Student: The target is a toxin from Enterobacterales: MYKLSELADEDIYNIASYTIRHFGVTQAKLYHENLAKVFELLAKNPELGAECNWICSDIRRFQYKKHGIYYITLSNDILISRVLHQSIDIDVQDFPEHE

The starting antibody Fv is: VH: QVQLQESGPGLVKPSQTLSLTCSFSGFSLSTFDVGVGWIRQPSGKGLEWLAYIEYDDDKHYNPSLKSRLTISKDTSKNQVSLKITSVTAADTAVYFCARTSWEFYAYWGQGTLVTVSS VL: DIQMTQSTSSLSASVGDRVTITCRASQRVYSQLAWYQQKPGKAVKLLIYYGKLLESGVPSRFSGSGSGTDYTLTISSLQQEDFATYFCQQTNSYPWTFGQGTKLEIK

Structure prediction before any mutation:
């Protein structure tokens, strides 16, 4: 099981908007479906992402195509914290709080 | 069940164009998030990635072969083709086609030997 | 281009041995790494994907580990059918590249 933070939900929306403008609706739908499959993979295998404790406590990063998927392992779930383009400076980005 | 089979000319003379065909079954290249690639192996040597074509016709080539490579697909025939122009003895190898799962080659053909010789 | 280096080209072992094969990338590949097995006269077989996930139908004696640039394939108790050549591959960036291979031979 996986959950999306508000910031991750906004990130995914912005990716969809960019993809629609540059590649069309069909490619945007496919990429969105693939992202959901990657989130499910990470939920089943939370150790796949590299530990990035220097960003936030307990955060992990998984590369998928041009984006870094940042997530936190919860007791039975993962929280997808951000989905950021690989060129973005992560030092200036906000990450959601977790328990 | 996913199967792939390579076919090619067997023997090609230097400077000619090598044409290879990958015929497959058990999947379609019109299905999202699948792709087919070509890999070769000279006798007693390692694997060299050549080219990769995705369901949406996105194409990727090994730059070390420059513009000698052309990959294409015919989804109605379940085929992917590779052409290598201006062949030399260095192009003598076993040629494999393979289908991806999660961007890794989960299904491979048995390979076809191509010899470049006068 | 990302170069994949398997420092050992050939390795001798006996049935029952624990064998480790290493692969180093010239830059980080973020677990976009696979291990393949090749035997003469047989199709190449995917063993491990995403650095550590076992492909369906692959025996549990095979395992993958590593992160960043350094990855390993381990066979916990070598069987007769495991004598083959093993290749790593990265898919983090194009061109996709393979290691040179490690041939596992009977001691």
């Amino acid at each position: 099981m996986y959950k999306l933070s508000e910031l991750a939900d906004e990130d995914i929306y912005n990716i969809a908007s960019y993809t629609i403008r540059h590649f069309g609706v069909t490619q945007a739908k496919l990429y969105h479906e693939n992202l959901a499959k990657v989130f499910e993979l990470l939920a089943k295998n939370p150790e796949l992402g590299a530990e990035c404790n220097w960003i936030c406590s307990d955060i992990r990063r998984f590369q998928y195509k041009k984006h870094g998927i940042y997530y936190i392992t919860l007791s039975n779930d993962i929280l997808i914290s951000r989905v950021l383009h690989q060129s973005i400076d992560i030092d200036v980005q906000d990450f959601p709080e977790h328990e | 069940q996913v199967q792939l089979q390579e076919s090619g000319p067997g023997l090609v003379k230097p400077s000619q164009t090598l044409s290879l065909t990958c015929s497959f079954s058990g999947f379609s290249l019109s299905t999202f998030d699948v792709g087919v690639g070509w890999i070769r192996q000279p006798s007693g040597k390692g694997l060299e990635w050549l080219a990769y074509i995705e369901y949406d016709d996105d194409k990727h080539y090994n730059p070390s072969l420059k513009s000698r490579l052309t990959i294409s697909k015919d989804t109605s025939k379940n085929q992917v083709s590779l052409k290598i122009t201006s062949v030399t003895a260095a192009d003598t190898a076993v040629y494999f086609c393979a289908r991806t799962s999660w961007e890794f080659y989960a299904y491979w053909g048995q390979g076809t030997l191509v010899t470049v010789s006068s | 281009d990302i170069q994949m280096t398997q420092s050992t080209s050939s390795l001798s072992a006996s049935v029952g041995d624990r064998v480790t094969i290493t692969c180093r990338a010239s830059q980080r590949v973020y677990s976009q790494l696979a291990w393949y097995q090749q035997k003469p006269g047989k199709a190449v077989k995917l063993l491990i994907y995403y650095g550590k996930l076992l492909e369906s139908g692959v025996p549990s004696r095979f395992s993958g580990s590593g992160s960043g640039t350094d990855y390993t394939l381990t066979i916990s108790s070598l069987q007769q059918e495991d004598f083959a050549t093993y290749f790593c591959q990265q898919t983090n960036s194009y061109p996709w590249t393979f290691g040179q291979g490690t041939k596992l031979e009977i001691k």

Tutor: Every structure and change in binding here is predicted, not measured.

Student: The first trial combines VH Tyr55 to Arg, Asp56 to Leu and Trp102 to Phe, numbering each chain sequentially. Only Trp102 has steady contacts, with target Lys37 and Val38. Is binding impaired?

Tutor: Yes, predicted binding is impaired, so the starting design remains the parent. No reliable pose emerges. The smaller ring at 102 may cover the target helix less well, but any of the three mutations could be responsible.

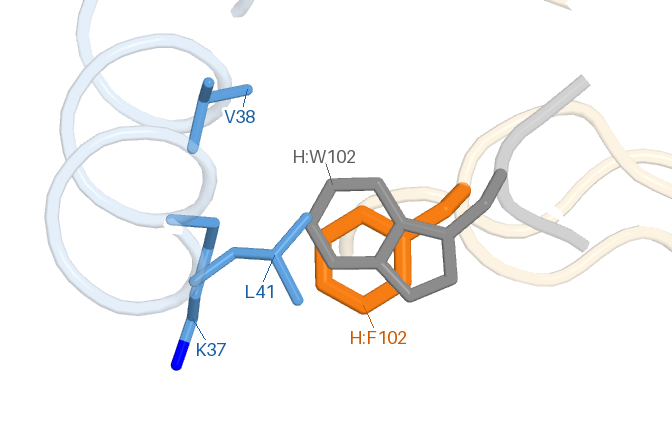
VH Trp102 to Phe beside target Lys37, Val38 and Leu41, with the old side chain gray, the new one orange and target residues blue. These views use one predicted model apiece and draw its polar contacts as dashes; some don't hold up in repeat predictions, and the text doesn't count them.

Student: VL Tyr30 has no steady target contact. Is Tyr30 to Asp favourable?

Tutor: Yes, it is predicted to be favourable, and this variant becomes the parent. Asp30 rests against target Ala50. That contact alone hardly explains the gain, but contacts elsewhere also differ, suggesting the binder settles differently.

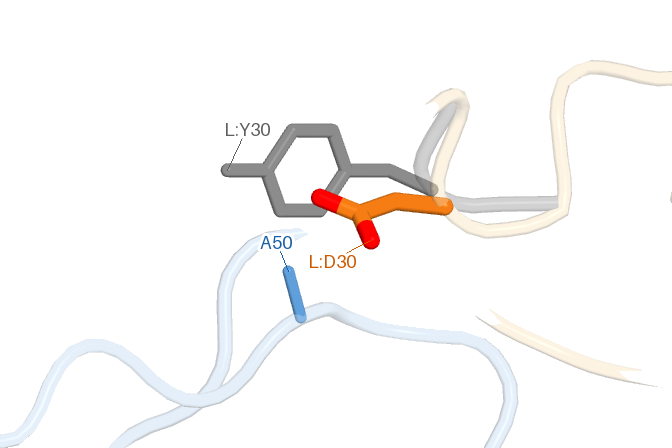
VL Tyr30 to Asp near target Ala50, with the old binder overlaid on the new pose.

Student: VH Phe32 now packs against target Thr19, Phe23, Gln27 and Tyr31, VH Tyr55 against target Phe23, and VL Leu53 against target Leu41. How do Phe32 to Tyr, Tyr55 to Ile and Leu53 to Trp fare together?

Tutor: They fare far worse in the prediction and are dropped. Without a dependable pose, crowding by the larger side chains at 32 and 53 is only a guess.

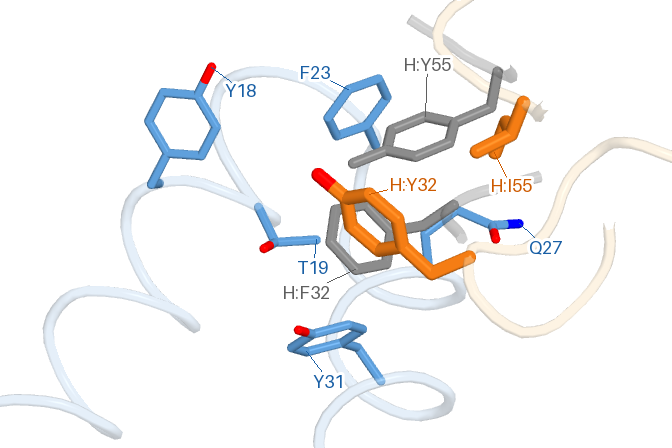
VH Phe32 to Tyr and Tyr55 to Ile, with target Thr19, Phe23, Gln27 and Tyr31.

Student: VL Gln32 hydrogen-bonds to the backbone of target Gln63. Is Gln32 to Phe a downgrade?

Tutor: No, it is computed as a lateral move, so the parent stays. The ring lies against target Phe62 and Gln63, perhaps compensating for the lost hydrogen bond, while other contacts rearrange.

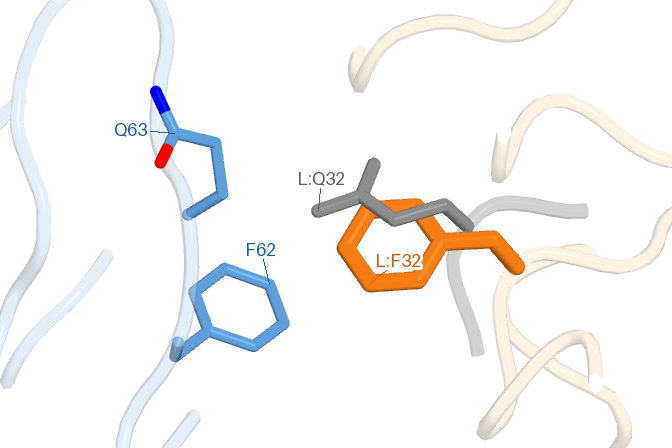
VL Gln32 to Phe beside target Phe62 and Gln63.

Student: VH Glu54 just grazes target Lys66. Should Glu54 to Asp be avoided?

Tutor: Not necessarily; it is predicted to be neutral, though it isn't kept. The shorter acid makes no steady contact, and probably had little to lose.

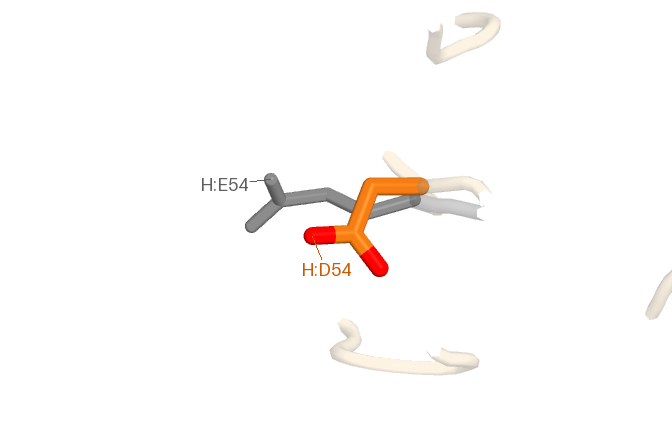
VH Glu54 to Asp, with no target residue close enough to draw.

Student: VL Leu53 sits against target Leu41. If I introduce Leu53 to Ser, does binding go down?

Tutor: Yes, predicted binding drops steeply, and Leu stays. The variant cannot be placed with confidence. A small polar side chain may leave that hydrophobic spot uncovered.

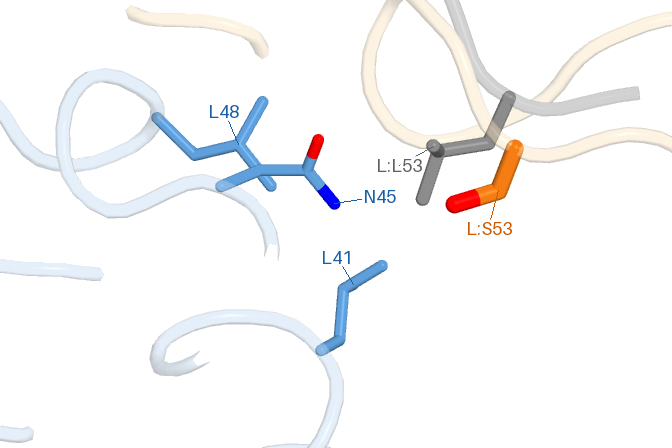
VL Leu53 to Ser near target Leu41, Asn45 and Leu48.

Student: VH Ser101 has no steady contact, while VH Glu103 and VL Gln32 hydrogen-bond to the target backbone at Lys65 and Gln63, respectively. Do Ser101 to Leu, Glu103 to Asn and Gln32 to Lys together impair binding?

Tutor: Yes, modelled binding is impaired, and none is kept. Leu101 finds no partner, Asn103 hydrogen-bonds to target Lys65, and Lys32 only brushes target Gln63. VL Asp30 also loses target Ala50. Making the binder more positive near target Lys65 and Lys66 may hurt, though no mutation is isolated.

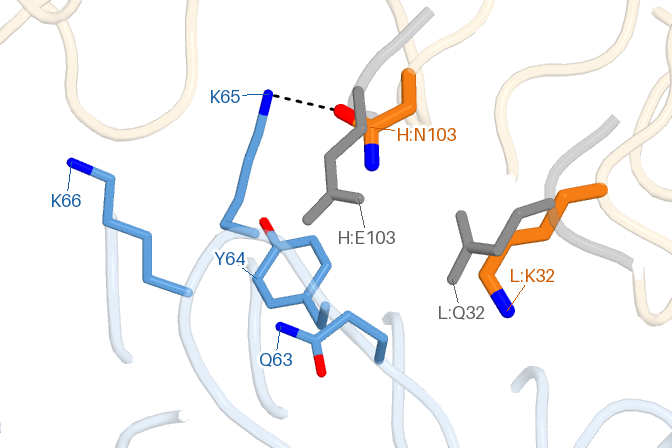
VH Glu103 to Asn and VL Gln32 to Lys, with target Gln63, Tyr64, Lys65 and Lys66.

Student: VH Phe32 touches target Thr19, Phe23, Gln27 and Tyr31, and its backbone hydrogen-bonds to Gln27. Is Phe32 to Arg favourable?

Tutor: It is predicted to be neither favourable nor harmful, so the parent stands. Arg keeps the backbone bond and the packing with target Thr19 and Tyr31, suggesting its long side chain can substitute for the ring.

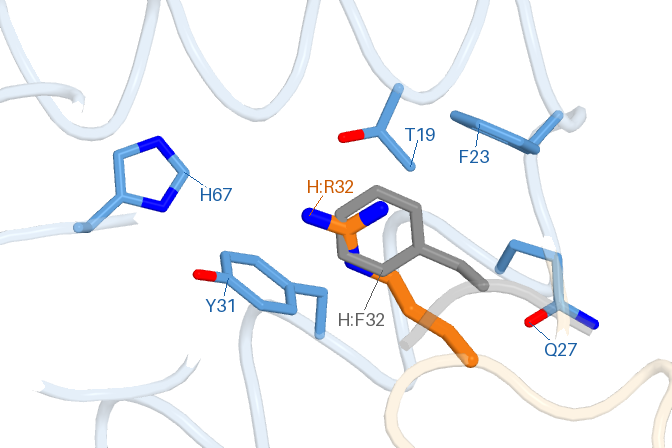
VH Phe32 to Arg among target Thr19, Phe23, Gln27 and Tyr31.

Student: VH Thr31 scarcely reaches target Gln27. How does Thr31 to Gln fare?

Tutor: About equally in the prediction, and it isn't adopted. Gln only skims target Leu30, so this position seems peripheral.

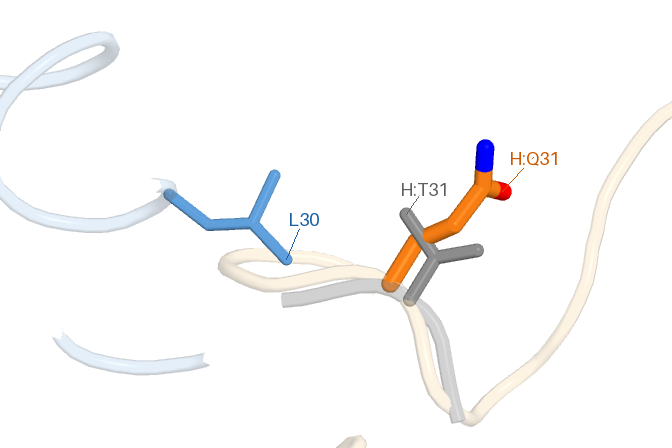
VH Thr31 to Gln near target Leu30, with the old binder overlaid on the new pose.

Student: VL Lys52 hydrogen-bonds to target Asn45 and forms a salt bridge with target Glu47. Is Lys52 to Thr a downgrade?

Tutor: No, the computed result is essentially lateral, and the parent stays. Thr loses both interactions and lightly touches target Leu48. Exposed polar pairs often contribute little, and a new hydrogen bond from VH Asp33 to target Asn34 may compensate.

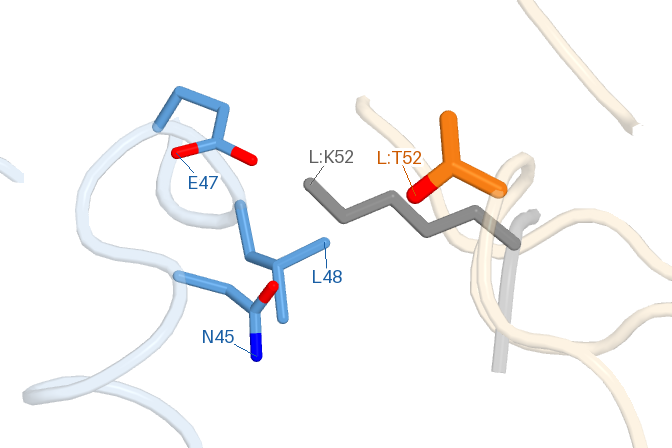
VL Lys52 to Thr beside target Asn45, Glu47 and Leu48.

Student: With those same parent contacts, should VL Lys52 to Asn be avoided?

Tutor: Yes, predicted binding falls sharply, with no trustworthy pose, so Lys remains. Losing the salt bridge can't be the whole reason, since Thr loses it too. The contacts don't explain the difference.

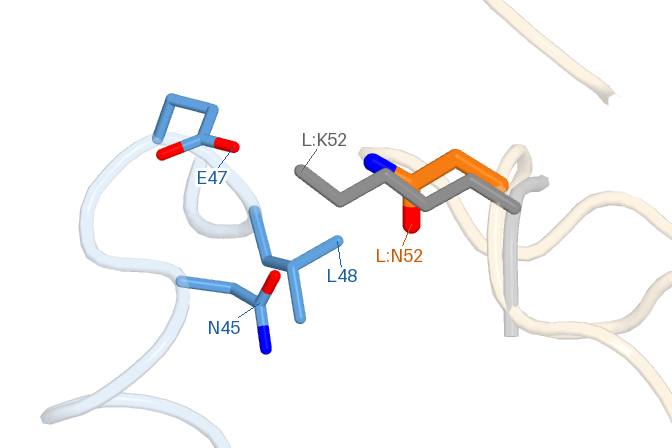
VL Lys52 to Asn beside target Asn45, Glu47 and Leu48.

Student: VH Ser30 has no steady contact, VH Phe32 lies against target Thr19, Phe23, Gln27 and Tyr31, and VL Gln32 bonds to target Gln63. If I combine VH Ser30 to Ile, VH Phe32 to Ser and VL Gln32 to Phe, does binding go down?

Tutor: No, predicted binding goes up, and all three enter the parent. The Ile30 backbone hydrogen-bonds to target Gln27, Ser32 grazes target Leu30, and VL Phe32 packs against target Phe62. VH Asp33 gains a hydrogen bond to target Asn34. The VL mutation is neutral alone, so the VH pair probably contributes, perhaps by reseating its loop.

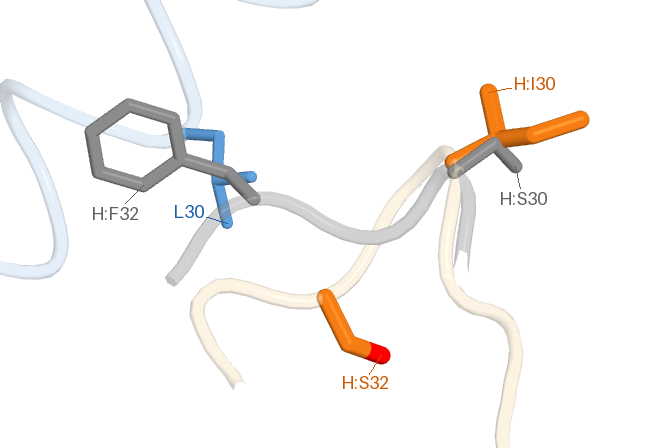
VH Phe32 to Ser and Ser30 to Ile near target Leu30, with the old binder overlaid on the new pose.

Student: VH Ser32 now only grazes target Leu30. Does Ser32 to Val impair binding?

Tutor: No, predicted binding is preserved, and Ser stays. Val packs against target Gln27, Leu30 and Tyr31, and its backbone bonds to Gln27. Extra contacts bring no clear gain, again suggesting a tolerant position.

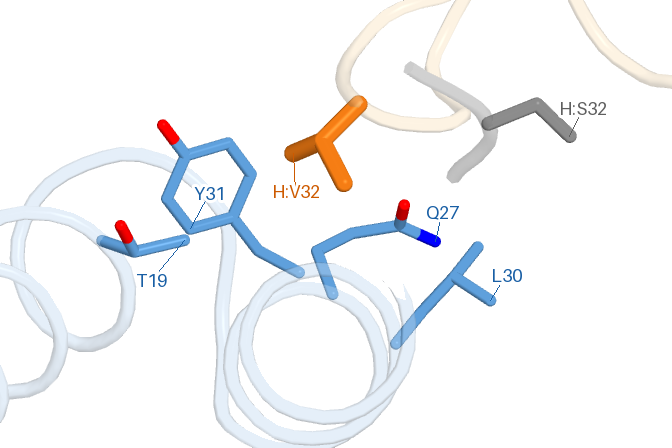
VH Ser32 to Val near target Gln27, Leu30 and Tyr31, with the old binder overlaid on the new pose.

Student: VH Tyr55 now leans on target Gln27. Is Tyr55 to Pro favourable?

Tutor: It is computed to be neutral and isn't carried forward. Pro has no steady contact, so the ring's packing appears dispensable.

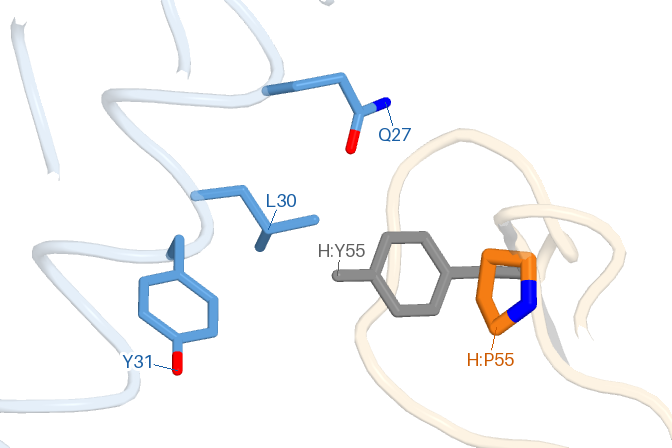
VH Tyr55 to Pro near target Gln27, Leu30 and Tyr31.

Student: In this parent, VL Leu53 only lightly touches target Leu41, Asn45 and Leu48. How does Leu53 to His fare?

Tutor: Far worse, by prediction, with no convincing pose, so Leu stays. As with Ser, a polar group may suit the target's leucines poorly, although such light contacts don't explain so large a loss.

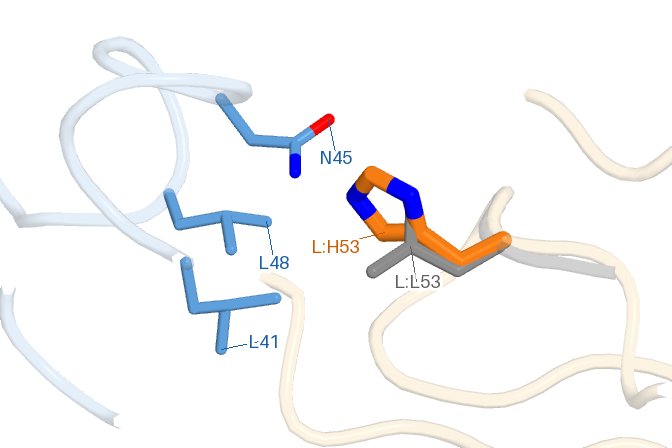
VL Leu53 to His near target Leu41, Asn45 and Leu48, with the variant overlaid on the parent's pose.

Student: VH Ser32 grazes target Leu30, VH Trp102 covers target Lys37, Val38 and Leu41, and VL Lys52 pairs with target Glu47. Is combining Ser32 to Phe, Trp102 to Leu and Lys52 to Asn a downgrade?

Tutor: Yes, a large predicted downgrade, and it is discarded. No reliable pose emerges. Asn52 is damaging alone in an earlier parent and might suffice here; losing the broad Trp ring may add to the harm.

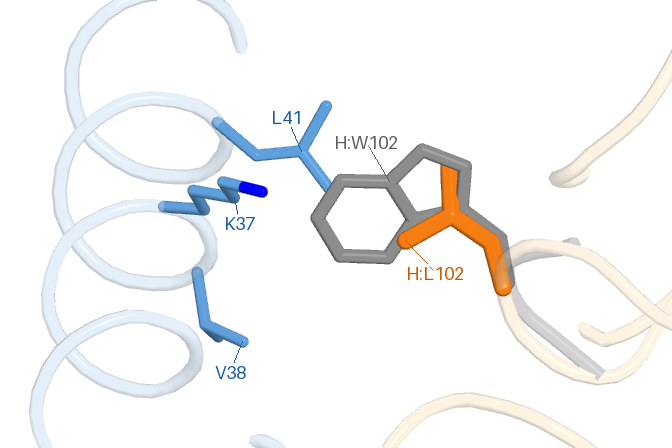
VH Trp102 to Leu near target Lys37, Val38 and Leu41, with the variant overlaid on the parent's pose.

Student: VH Asp33 touches target Leu30, hydrogen-bonds to target Asn34 and Tyr64, and forms a salt bridge with target Lys65. Should Asp33 to Gln be avoided?

Tutor: No, it boosts predicted binding and is kept. Gln hydrogen-bonds to target Gln27 and Asn34 and to the target backbone at Gln27 and Tyr31. It packs against target Leu30 and Tyr31, while its own backbone bonds to target Lys65. VL Ser31 also gains a bond to the backbone of target Leu48. Gln reaches farther than Asp and can donate hydrogen bonds as well as accept them, which plausibly outweighs the lost salt bridge.

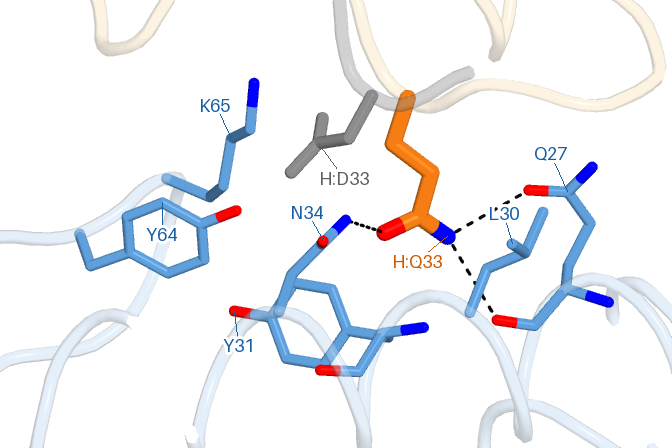
VH Asp33 to Gln among target Gln27, Leu30, Tyr31, Asn34, Tyr64 and Lys65.

Student: Which design is best overall?

Tutor: This last variant: VH: QVQLQESGPGLVKPSQTLSLTCSFSGFSLITSQVGVGWIRQPSGKGLEWLAYIEYDDDKHYNPSLKSRLTISKDTSKNQVSLKITSVTAADTAVYFCARTSWEFYAYWGQGTLVTVSS VL: DIQMTQSTSSLSASVGDRVTITCRASQRVDSFLAWYQQKPGKAVKLLIYYGKLLESGVPSRFSGSGSGTDYTLTISSLQQEDFATYFCQQTNSYPWTFGQGTKLEIK

It carries VH Ser30 to Ile, Phe32 to Ser and Asp33 to Gln, plus VL Tyr30 to Asp and Gln32 to Phe. It is predicted to bind far better than the start, with moderate confidence in the modelled interface.

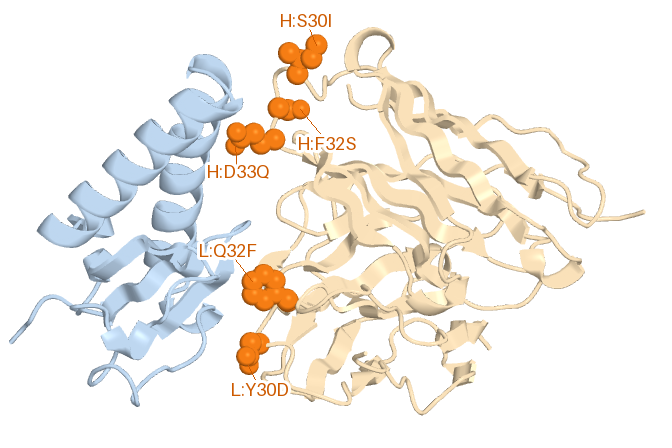
The final complex, with the target pale blue, the binder pale orange and side chains that differ from the start as orange spheres.

Student: What does this target want from a binder?

Tutor: The predictions favour a long, neutral hydrogen-bonding side chain, Gln, at VH 33, facing the target helix from Gln27 to Asn34. They also favour Asp at VL 30 beside target Ala50 and, as a set, VH Ile30, VH Ser32 and VL Phe32.

Aromatic rings cover the hydrophobic surface: VH Trp102 on target Lys37, Val38 and Leu41, and VL Tyr50 on target Leu41, Leu48 and Phe62. Both seem worth keeping, though neither is mutated alone. Complementary charges flank them, with VH Glu54 and Asp58 meeting target Lys65 and Lys66, and VL Lys52 meeting target Glu47.

VH 31, 32, 54 and 55 tolerate the single mutations tried. The predictions argue against replacing VL Leu53 with a polar residue, against Asn at VL 52 and, more tentatively, against shrinking VH Trp102 or adding positive charge near target Lys65.